Substitutions in a nanobody against a GCN5 family acetyltransferase

The target is a GCN5 family acetyltransferase from the Burkholderia cepacia complex: MHFRSAVVSDLASIEELLRINGLPTEGVAEHMTNFVVAEELSAVVGCGGIEYYDNFALIRSVAVAEHARGSGLGKSIVSHLLTACRAHAVQSVCLLTTTAEEYFAGLGFVRVARHEVPPSLLASSQFQGVCPGSATAMLMAL

The starting nanobody (VHH), numbered sequentially along the chain: DVQLQESGGGLVQAGGSLRLSCAASGSLSSNAMMGWWRQAPGKEREFVARILAGRYTDLADSVKGRFTISIDSAENTLALQMNRLKPEDTAVYYCFARGRDEYWGQGTQVTVSS

Backbone model:
Amino acid sequence: MHFRSAVVSDLASIEELLRINGLPTEGVAEHMTNFVVAEELSAVVGCGGIEYYDNFALIRSVAVAEHARGSGLGKSIVSHLLTACRAHAVQSVCLLTTTAEEYFAGLGFVRVARHEVPPSLLASSQFQGVCPGSATAMLMAL
Amino acid sequence: DVQLQESGGGLVQAGGSLRLSCAASGSLSSNAMMGWWRQAPGKEREFVARILAGRYTDLADSVKGRFTISIDSAENTLALQMNRLKPEDTAVYYCFARGRDEYWGQGTQVTVSS
């Protein structure tokens, strides 16, 4: 398993992985330089991305191919994204989730109301209708 | 379980200062959100300040520039420094903590006389 920064030629693979996982693809191209990919035999089997706003980051689009699930790859992707967030000197990291609330709580994220989200993050399309209104916002200080 | 105990409330003249403390007993995650809400007579409880893991702070517009929130993680103690107090700050102040669950203190009365 090899982790690397995404490049422009990865866009189609990332978008396909997201579609298969039922995740939105809007905004991926705009933030491609802040995506990581996990490769197995030159195939993208996992991805995740970051959007930066002032001193805050939004983790988005964490997806793992079905055949690669159950090996901790999703946790490894999130760990790489958090390392990048720390290197970027952000104060806290936010995400939106519909199904993985307990997983992220175990990593140290805390559930927050949408109005408790740092205001600069509201510029993301993820908060402007791309993610469902039922998605739970979670926040972790770095 | 977590128990929260506030202290430091009292009577103070307008323009004065008070420092509230909240001691937490039990286990709280180091990433827990802690903060203060207040409730004046006849009004709904309102947000005052919060701090996430001792690092990210947010304050209500009505107290920005006057109040400061901090946490001593070694002592598990939350503090609210209240400066330039106004009669409108008169309320019961409640400590809260949110990890997986929410916990509330019993409240401490702050009275600001004109």
């Amino acid at each position: 398993m090899h982790f690397r920064s995404a490049v422009v030629s990865d866009l189609a693979s990332i978008e396909e992985l997201l579609r298969i996982n039922g995740l939105p693809t809007e905004g991926v191209a705009e933030h491609m330089t802040n995506f990581v990919v996990a490769e197995e035999l030159s195939a993208v089997v996992g991805c995740g991305g970051i959007e930066y706003y002032d001193n805050f980051a939004l983790i988005r689009s964490v997806a793992v191919a079905e055949h690669a699930r159950g090996s901790g790859l999703g946790k490894s992707i999130v760990s790489h994204l958090l390392t990048a967030c720390r290197a970027h000197a952000v104060q806290s990291v936010c995400l939106l989730t519909t199904t993985a609330e307990e997983y992220f709580a175990g990593l140290g994220f805390v559930r927050v109301a949408r109005h408790e989200v740092p205001p600069s993050l509201l510029a993301s399309s993820q908060f402007q209708g791309v993610c469902p209104g039922s998605a739970t916002a979670m926040l972790m200080a770095l | 379980d977590v128990q929260l105990q506030e202290s430091g409330g009292g009577l103070v003249q307008a323009g004065g200062s008070l420092r509230l403390s909240c001691a937490a007993s039990g286990s709280l995650s180091s990433n827990a959100m802690m903060g203060w809400w207040r409730q004046a007579p006849g009004k709904e409880r309102e947000f005052v300040a919060r701090i996430l893991a001792g690092r990210y702070t947010d304050l209500a517009d009505s107290v920005k520039g006057r109040f400061t929130i901090s946490i001593d993680s070694a002592e598990n103690t939350l503090a609210l420094q209240m400066n330039r107090l106004k009669p409108e700050d008169t309320a019961v102040y409640y400590c809260f903590a949110r990890g997986r669950d929410e916990y509330w203190g019993q409240g401490t009365q702050v009275t600001v006389s004109s």

All structures and binding outcomes here are computational predictions, and none has been measured.

Round 1. Gly99His is a probable large improvement on the starting design. This CDR3 position only grazes the target's Val110 before and after, so direct contacts don't explain the gain. Elsewhere, binder Arg100 now rests against target Ala105, and binder Tyr56 moves from target Phe56 to Gln91 and Ala141. Replacing a flexible glycine may help set the loop's shape. This variant becomes the parent sequence.

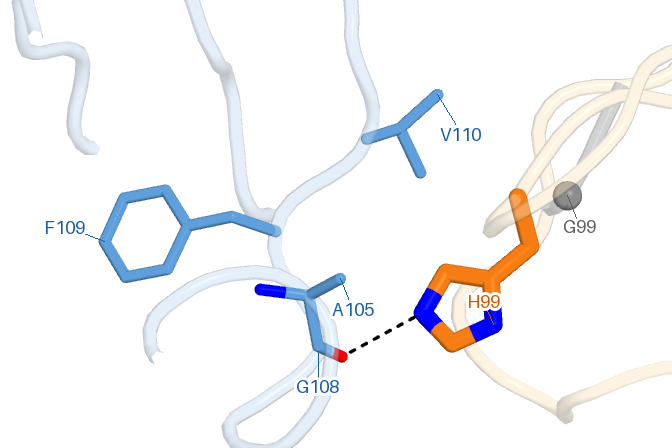
Gly99His beside target Ala105, Gly108, Phe109 and Val110, with the old side chain in gray, the new one in orange and target residues in blue. Only one of the repeated predictions is pictured each time, with dashes for its possible hydrogen bonds; the description keeps to bonds found in a majority of the models.

Round 2. Tyr56Ile, in CDR2, is probably a neutral change for binding. Isoleucine keeps tyrosine's contacts with the target's Gln91 and Ala141 but loses its hydrogen bond to the Leu142 backbone. Neither that bond nor the aromatic ring seems essential. The parent sequence keeps Tyr56.

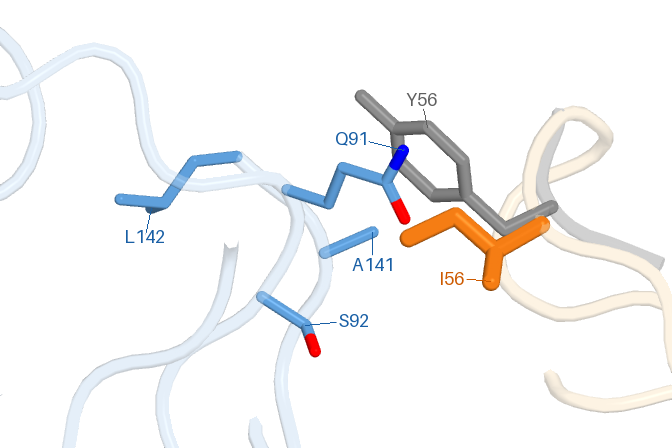
Tyr56Ile with target Gln91, Ser92, Ala141 and Leu142.

Round 3. Given Leu52Ile + His99Asn, the variant is expected to fall far short of the parent sequence in binding. In the parent, CDR2's Leu52 lies against the target's Leu139 and Ala141, while His99 brushes target Val110. The variant cannot be placed reliably on the target, so there are no new contacts to interpret and no way to divide the blame. Both substitutions are dropped.

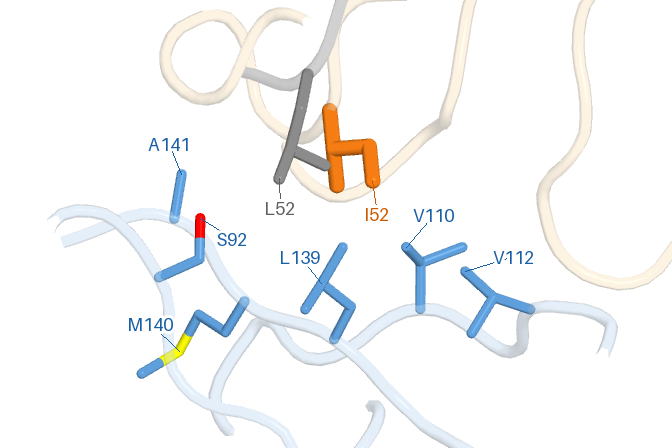
Leu52Ile with target Val110, Val112, Leu139, Met140 and Ala141.

Round 4. The His99Asp variant's affinity is estimated to be much lower than the parent's. Aspartate, like histidine, hardly reaches the target's Val110, but other contacts shift. Binder Asn31 leaves target Gly108, and binder Tyr56 trades target Gln91 and Ala141 for Pro118. A short, negatively charged side chain may be uncomfortable near the backbone carbonyls and nonpolar groups here. His99 stays.

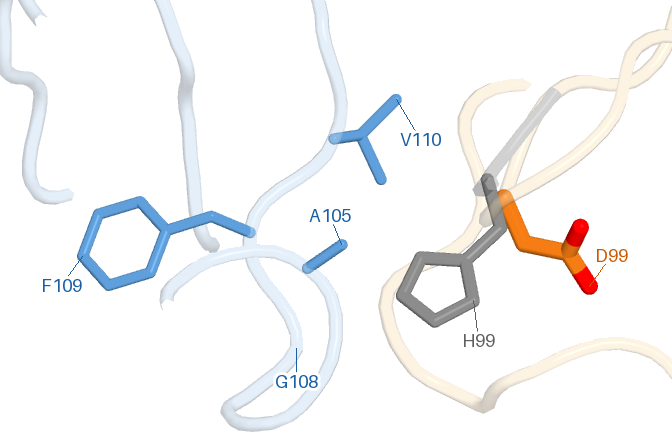
His99Asp with target Ala105, Gly108, Phe109 and Val110.

Round 5. With Met34Arg + Ala53Gly, affinity probably rises above that of the parent sequence. Position 34 in CDR1 has no consistent target contact either way, and position 53 in CDR2 gives up a faint touch on target Ala141. The gains are nearby: binder Leu52 adds target Val110 and Met140, and binder Arg55 hydrogen bonds to the Ala141 backbone, although binder Tyr56 loses contact with Ala141. Glycine might let CDR2 settle closer to the target's strand, but neither substitution is tested alone. Both are carried forward.

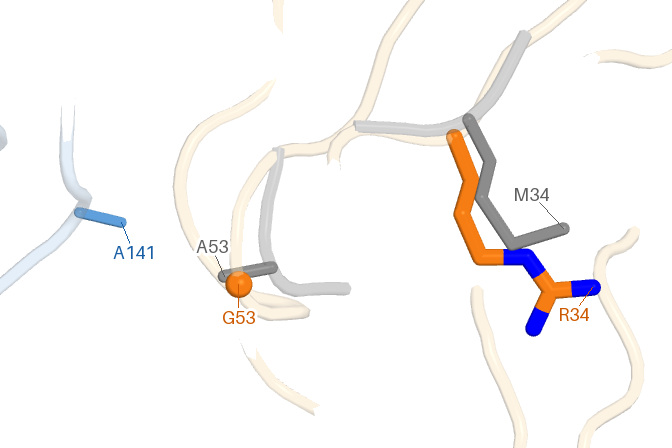
Met34Arg + Ala53Gly, with target Ala141.

Round 6. Leu28Ile is a probable wash for binding. Neither side chain makes lasting contact with the target from this CDR1 position, so exchanging similar hydrophobic residues has little to act on. The parent sequence is unchanged.

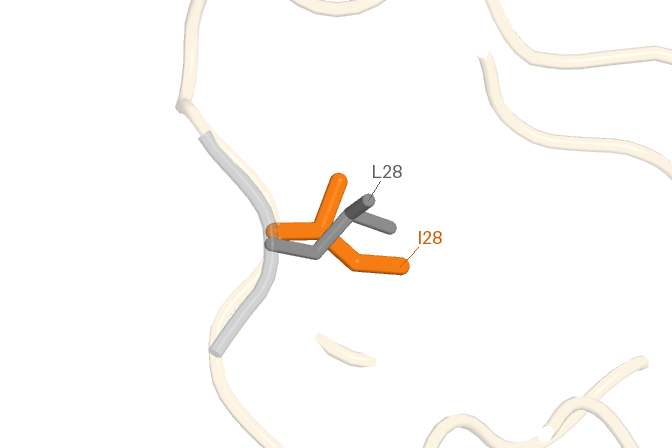
Leu28Ile, with no target residue close enough to draw.

Round 7. Arg50Tyr + Leu52Ile probably makes a worse binder. At CDR2 position 50, tyrosine keeps arginine's hydrogen bond to the backbone of target Glu116 and leans against that residue, but offers it no positive charge. Ile52 retains target Leu139 and Ala141 while losing Val110 and Met140, perhaps because a side chain that branches nearer the backbone covers the patch less well. Binder Arg98 also ends up near the like-charged target Arg111. Either substitution could be responsible, and neither is kept.

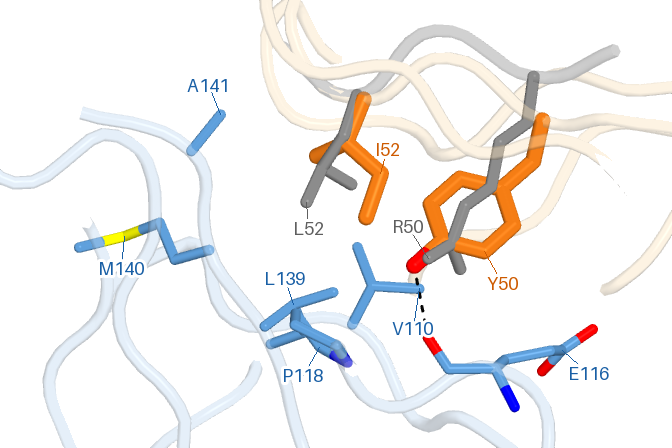
Arg50Tyr + Leu52Ile with target Val110, Glu116, Leu139, Met140 and Ala141.

Round 8. Given Gly53Trp + Arg55Tyr, expect binding far below that of the parent sequence. The parent's Arg55, in CDR2, lies along target Ala141 and Leu142 and hydrogen bonds to both backbones, while Gly53 has no regular partner. No trustworthy bound arrangement emerges for the variant. Crowding by tryptophan and loss of arginine's hydrogen bonds are both plausible causes, but they cannot be separated. The pair is discarded.

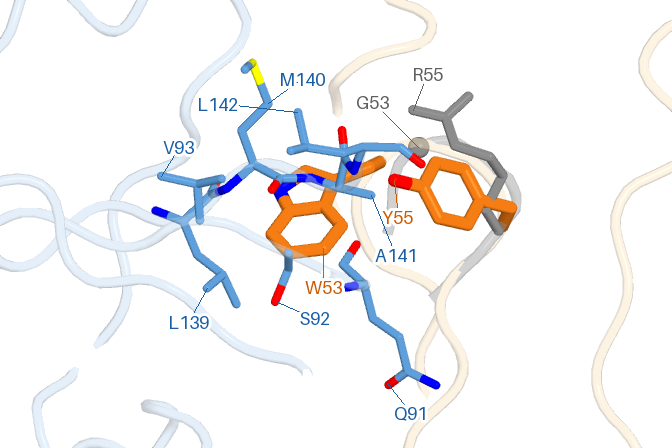
Gly53Trp + Arg55Tyr laid onto the earlier design's pose, with target Gln91, Ser92, Ala141 and Leu142.

Round 9. The Asn31Gly variant's affinity is estimated to be lower than the parent's. In CDR1, Asn31 sits against the target's Gly108, whose lack of a side chain leaves the backbone accessible. Glycine loses this contact and only skims target Val110. Binder Leu52 also lets go of Val110, and binder Arg55 loses its hydrogen bond to target Ala141. New contacts, including a salt bridge from binder Arg50 to target Glu116, apparently don't compensate. Asn31 stays.

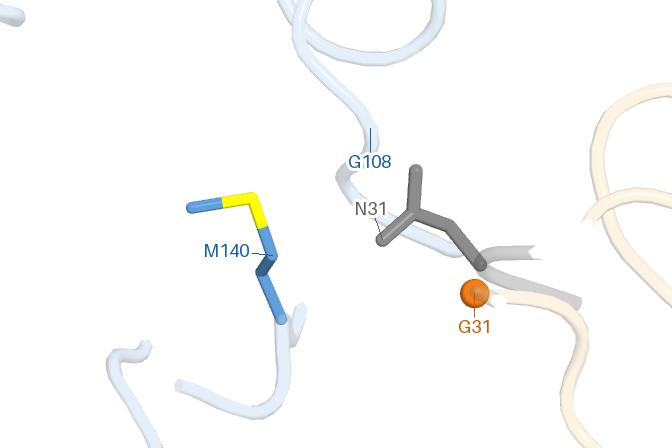
Asn31Gly with target Gly108 and Met140.

Round 10. With Arg55Val, affinity probably sinks below the parent's. Valine is too short to lie along the target's Ala141 and Leu142, and its side chain cannot replace arginine's hydrogen bonds to their backbones. Binder Arg50 again gains a salt bridge to target Glu116 without rescuing the variant. This single substitution suggests that length and hydrogen bond donors matter at 55, and Arg55 is retained.

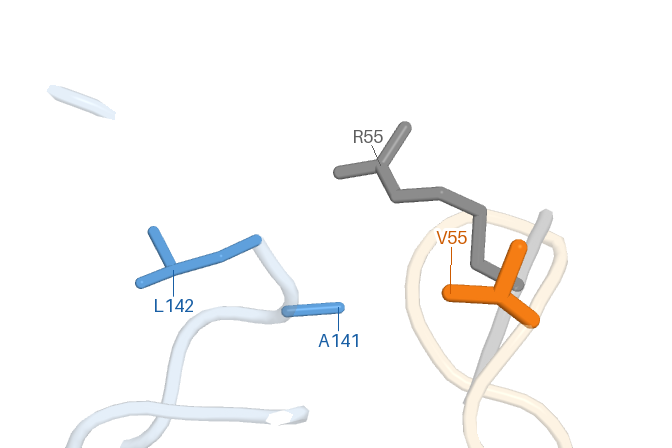
Arg55Val with target Ala141 and Leu142.

Round 11. Tyr56Asn is a probable improvement in binding. In the current parent, the binder's tyrosine rests against the target's Phe56. Asparagine instead nestles against target Gln91 and hydrogen bonds to its backbone. Isoleucine also reached Gln91 in round 2, in an earlier parent, without a predicted gain, so the amide's hydrogen bond is the likely advantage. Asn56 joins the parent sequence.

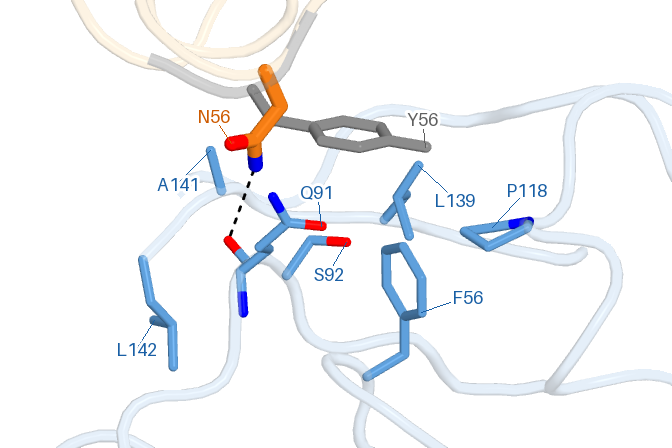
Tyr56Asn with target Phe56, Gln91, Ala141 and Leu142.

Round 12. Arg98His probably makes a much worse binder. From CDR3, arginine lies across the target's Val110, hydrogen bonds to the Arg111 backbone and forms a salt bridge with Glu116. Histidine keeps only the Val110 contact. Being shorter and mostly uncharged, it presumably cannot supply the polar interactions that make this position valuable. Arg98 stays.

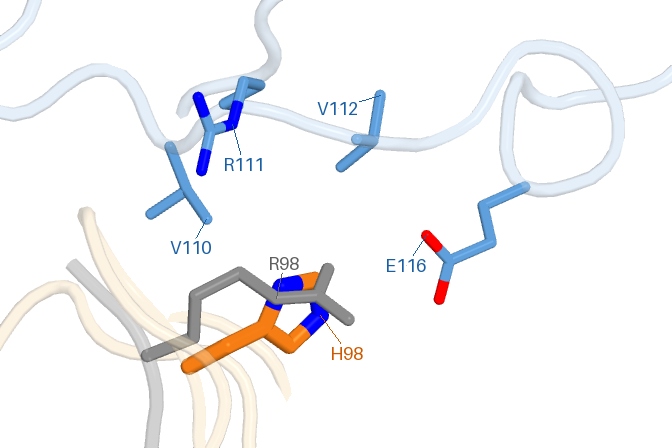
Arg98His with target Val110, Arg111, Val112 and Glu116.

Round 13. Given Asp58Thr, the variant is expected to bind less well than the parent sequence. Asp58, in CDR2, has no stable target contact, whereas threonine meets target Pro119, and binder Met33 picks up target Val110, Val112 and Glu116. However, binder Arg55 comes away from target Ala141 and Leu142, losing its hydrogen bond to the Leu142 backbone. The nanobody may be tilting toward one side of the site at the other's expense. The substitution is not kept.

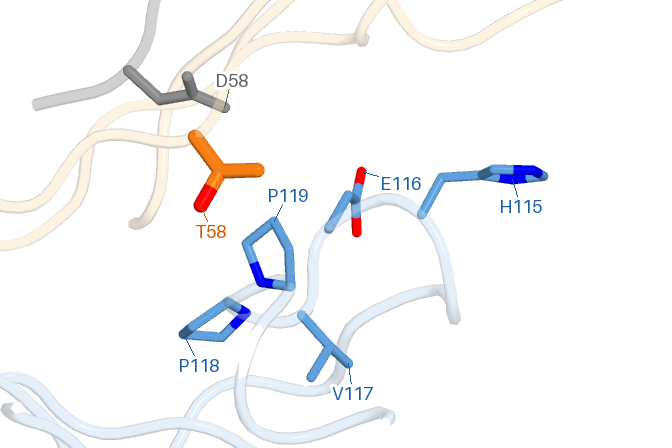
Asp58Thr with target Glu116, Pro118 and Pro119.

Round 14. Leu28Ile, now tried in the parent carrying Asn56, gives an estimated affinity close to that parent's. As in round 6, neither side chain engages the target consistently. Leu28 remains.

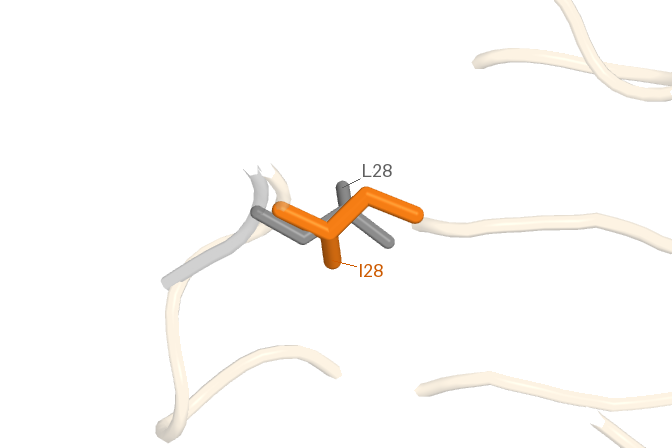
Leu28Ile, which has no target residue near enough to show.

Round 15. With Arg50Asn + His99Met, affinity probably drops below the parent's. Asparagine loses arginine's salt bridge to the target's Glu116 and scarcely reaches that residue. In this parent, His99 hydrogen bonds to the backbones of target Ala105 and Phe109, a role not seen in the early rounds. Methionine cannot make those bonds and only brushes target Val110, which binder Arg98 also stops contacting. Both positions lose polar interactions, so either could account for the result. Neither substitution is kept.

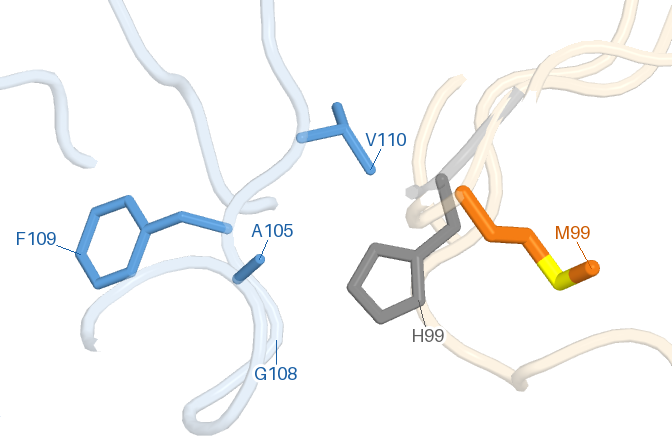
His99Met with target Ala105, Gly108, Phe109 and Val110.

The best design is the round 11 variant, carrying Met34Arg + Ala53Gly + Tyr56Asn + Gly99His. It has a confidently modelled interface and is predicted to bind far better than the starting nanobody.

Its sequence is: DVQLQESGGGLVQAGGSLRLSCAASGSLSSNAMRGWWRQAPGKEREFVARILGGRNTDLADSVKGRFTISIDSAENTLALQMNRLKPEDTAVYYCFARHRDEYWGQGTQVTVSS

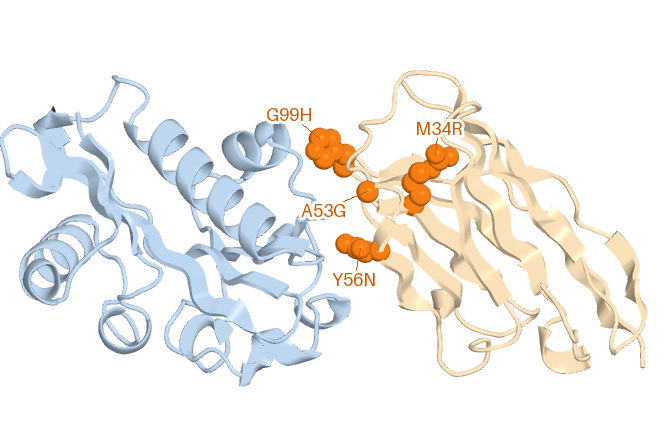
The whole final complex, with the target in pale blue, the binder in pale orange and the side chains that differ from the start as orange spheres.

For this target, the predictions favor a binder that combines backbone hydrogen bonds, positive charge near the glutamates and a small hydrophobic contact. In CDR3, the best-supported choices are arginine at 98, reaching target Glu116 and the Arg111 backbone, and histidine at 99, bonding to the backbones of target Ala105 and Phe109. Binder Arg50 and Arg100 pair with target Glu116 and Glu102 respectively, although the former is only changed alongside another residue and the latter is never varied.

In CDR2, the predictions favor a long hydrogen bond donor, arginine, at 55 for target Ala141 and Leu142, and a small amide, asparagine, at 56 for target Gln91. Leu52 covers the patch formed by target Val110, Leu139, Met140 and Ala141, and is worth keeping, though it too is only replaced in pairs. In CDR1, Asn31 supplies a useful contact with target Gly108. Binder Arg34 and Gly53 are supported only together.

The predictions argue against shortening Arg55 or Arg98, putting aspartate at 99, trimming Asn31 to glycine, or introducing bulky aromatics at 53 and 55 together. They also disfavor threonine at 58, whose extra contacts come with the loss of Arg55's hold on the target's backbone.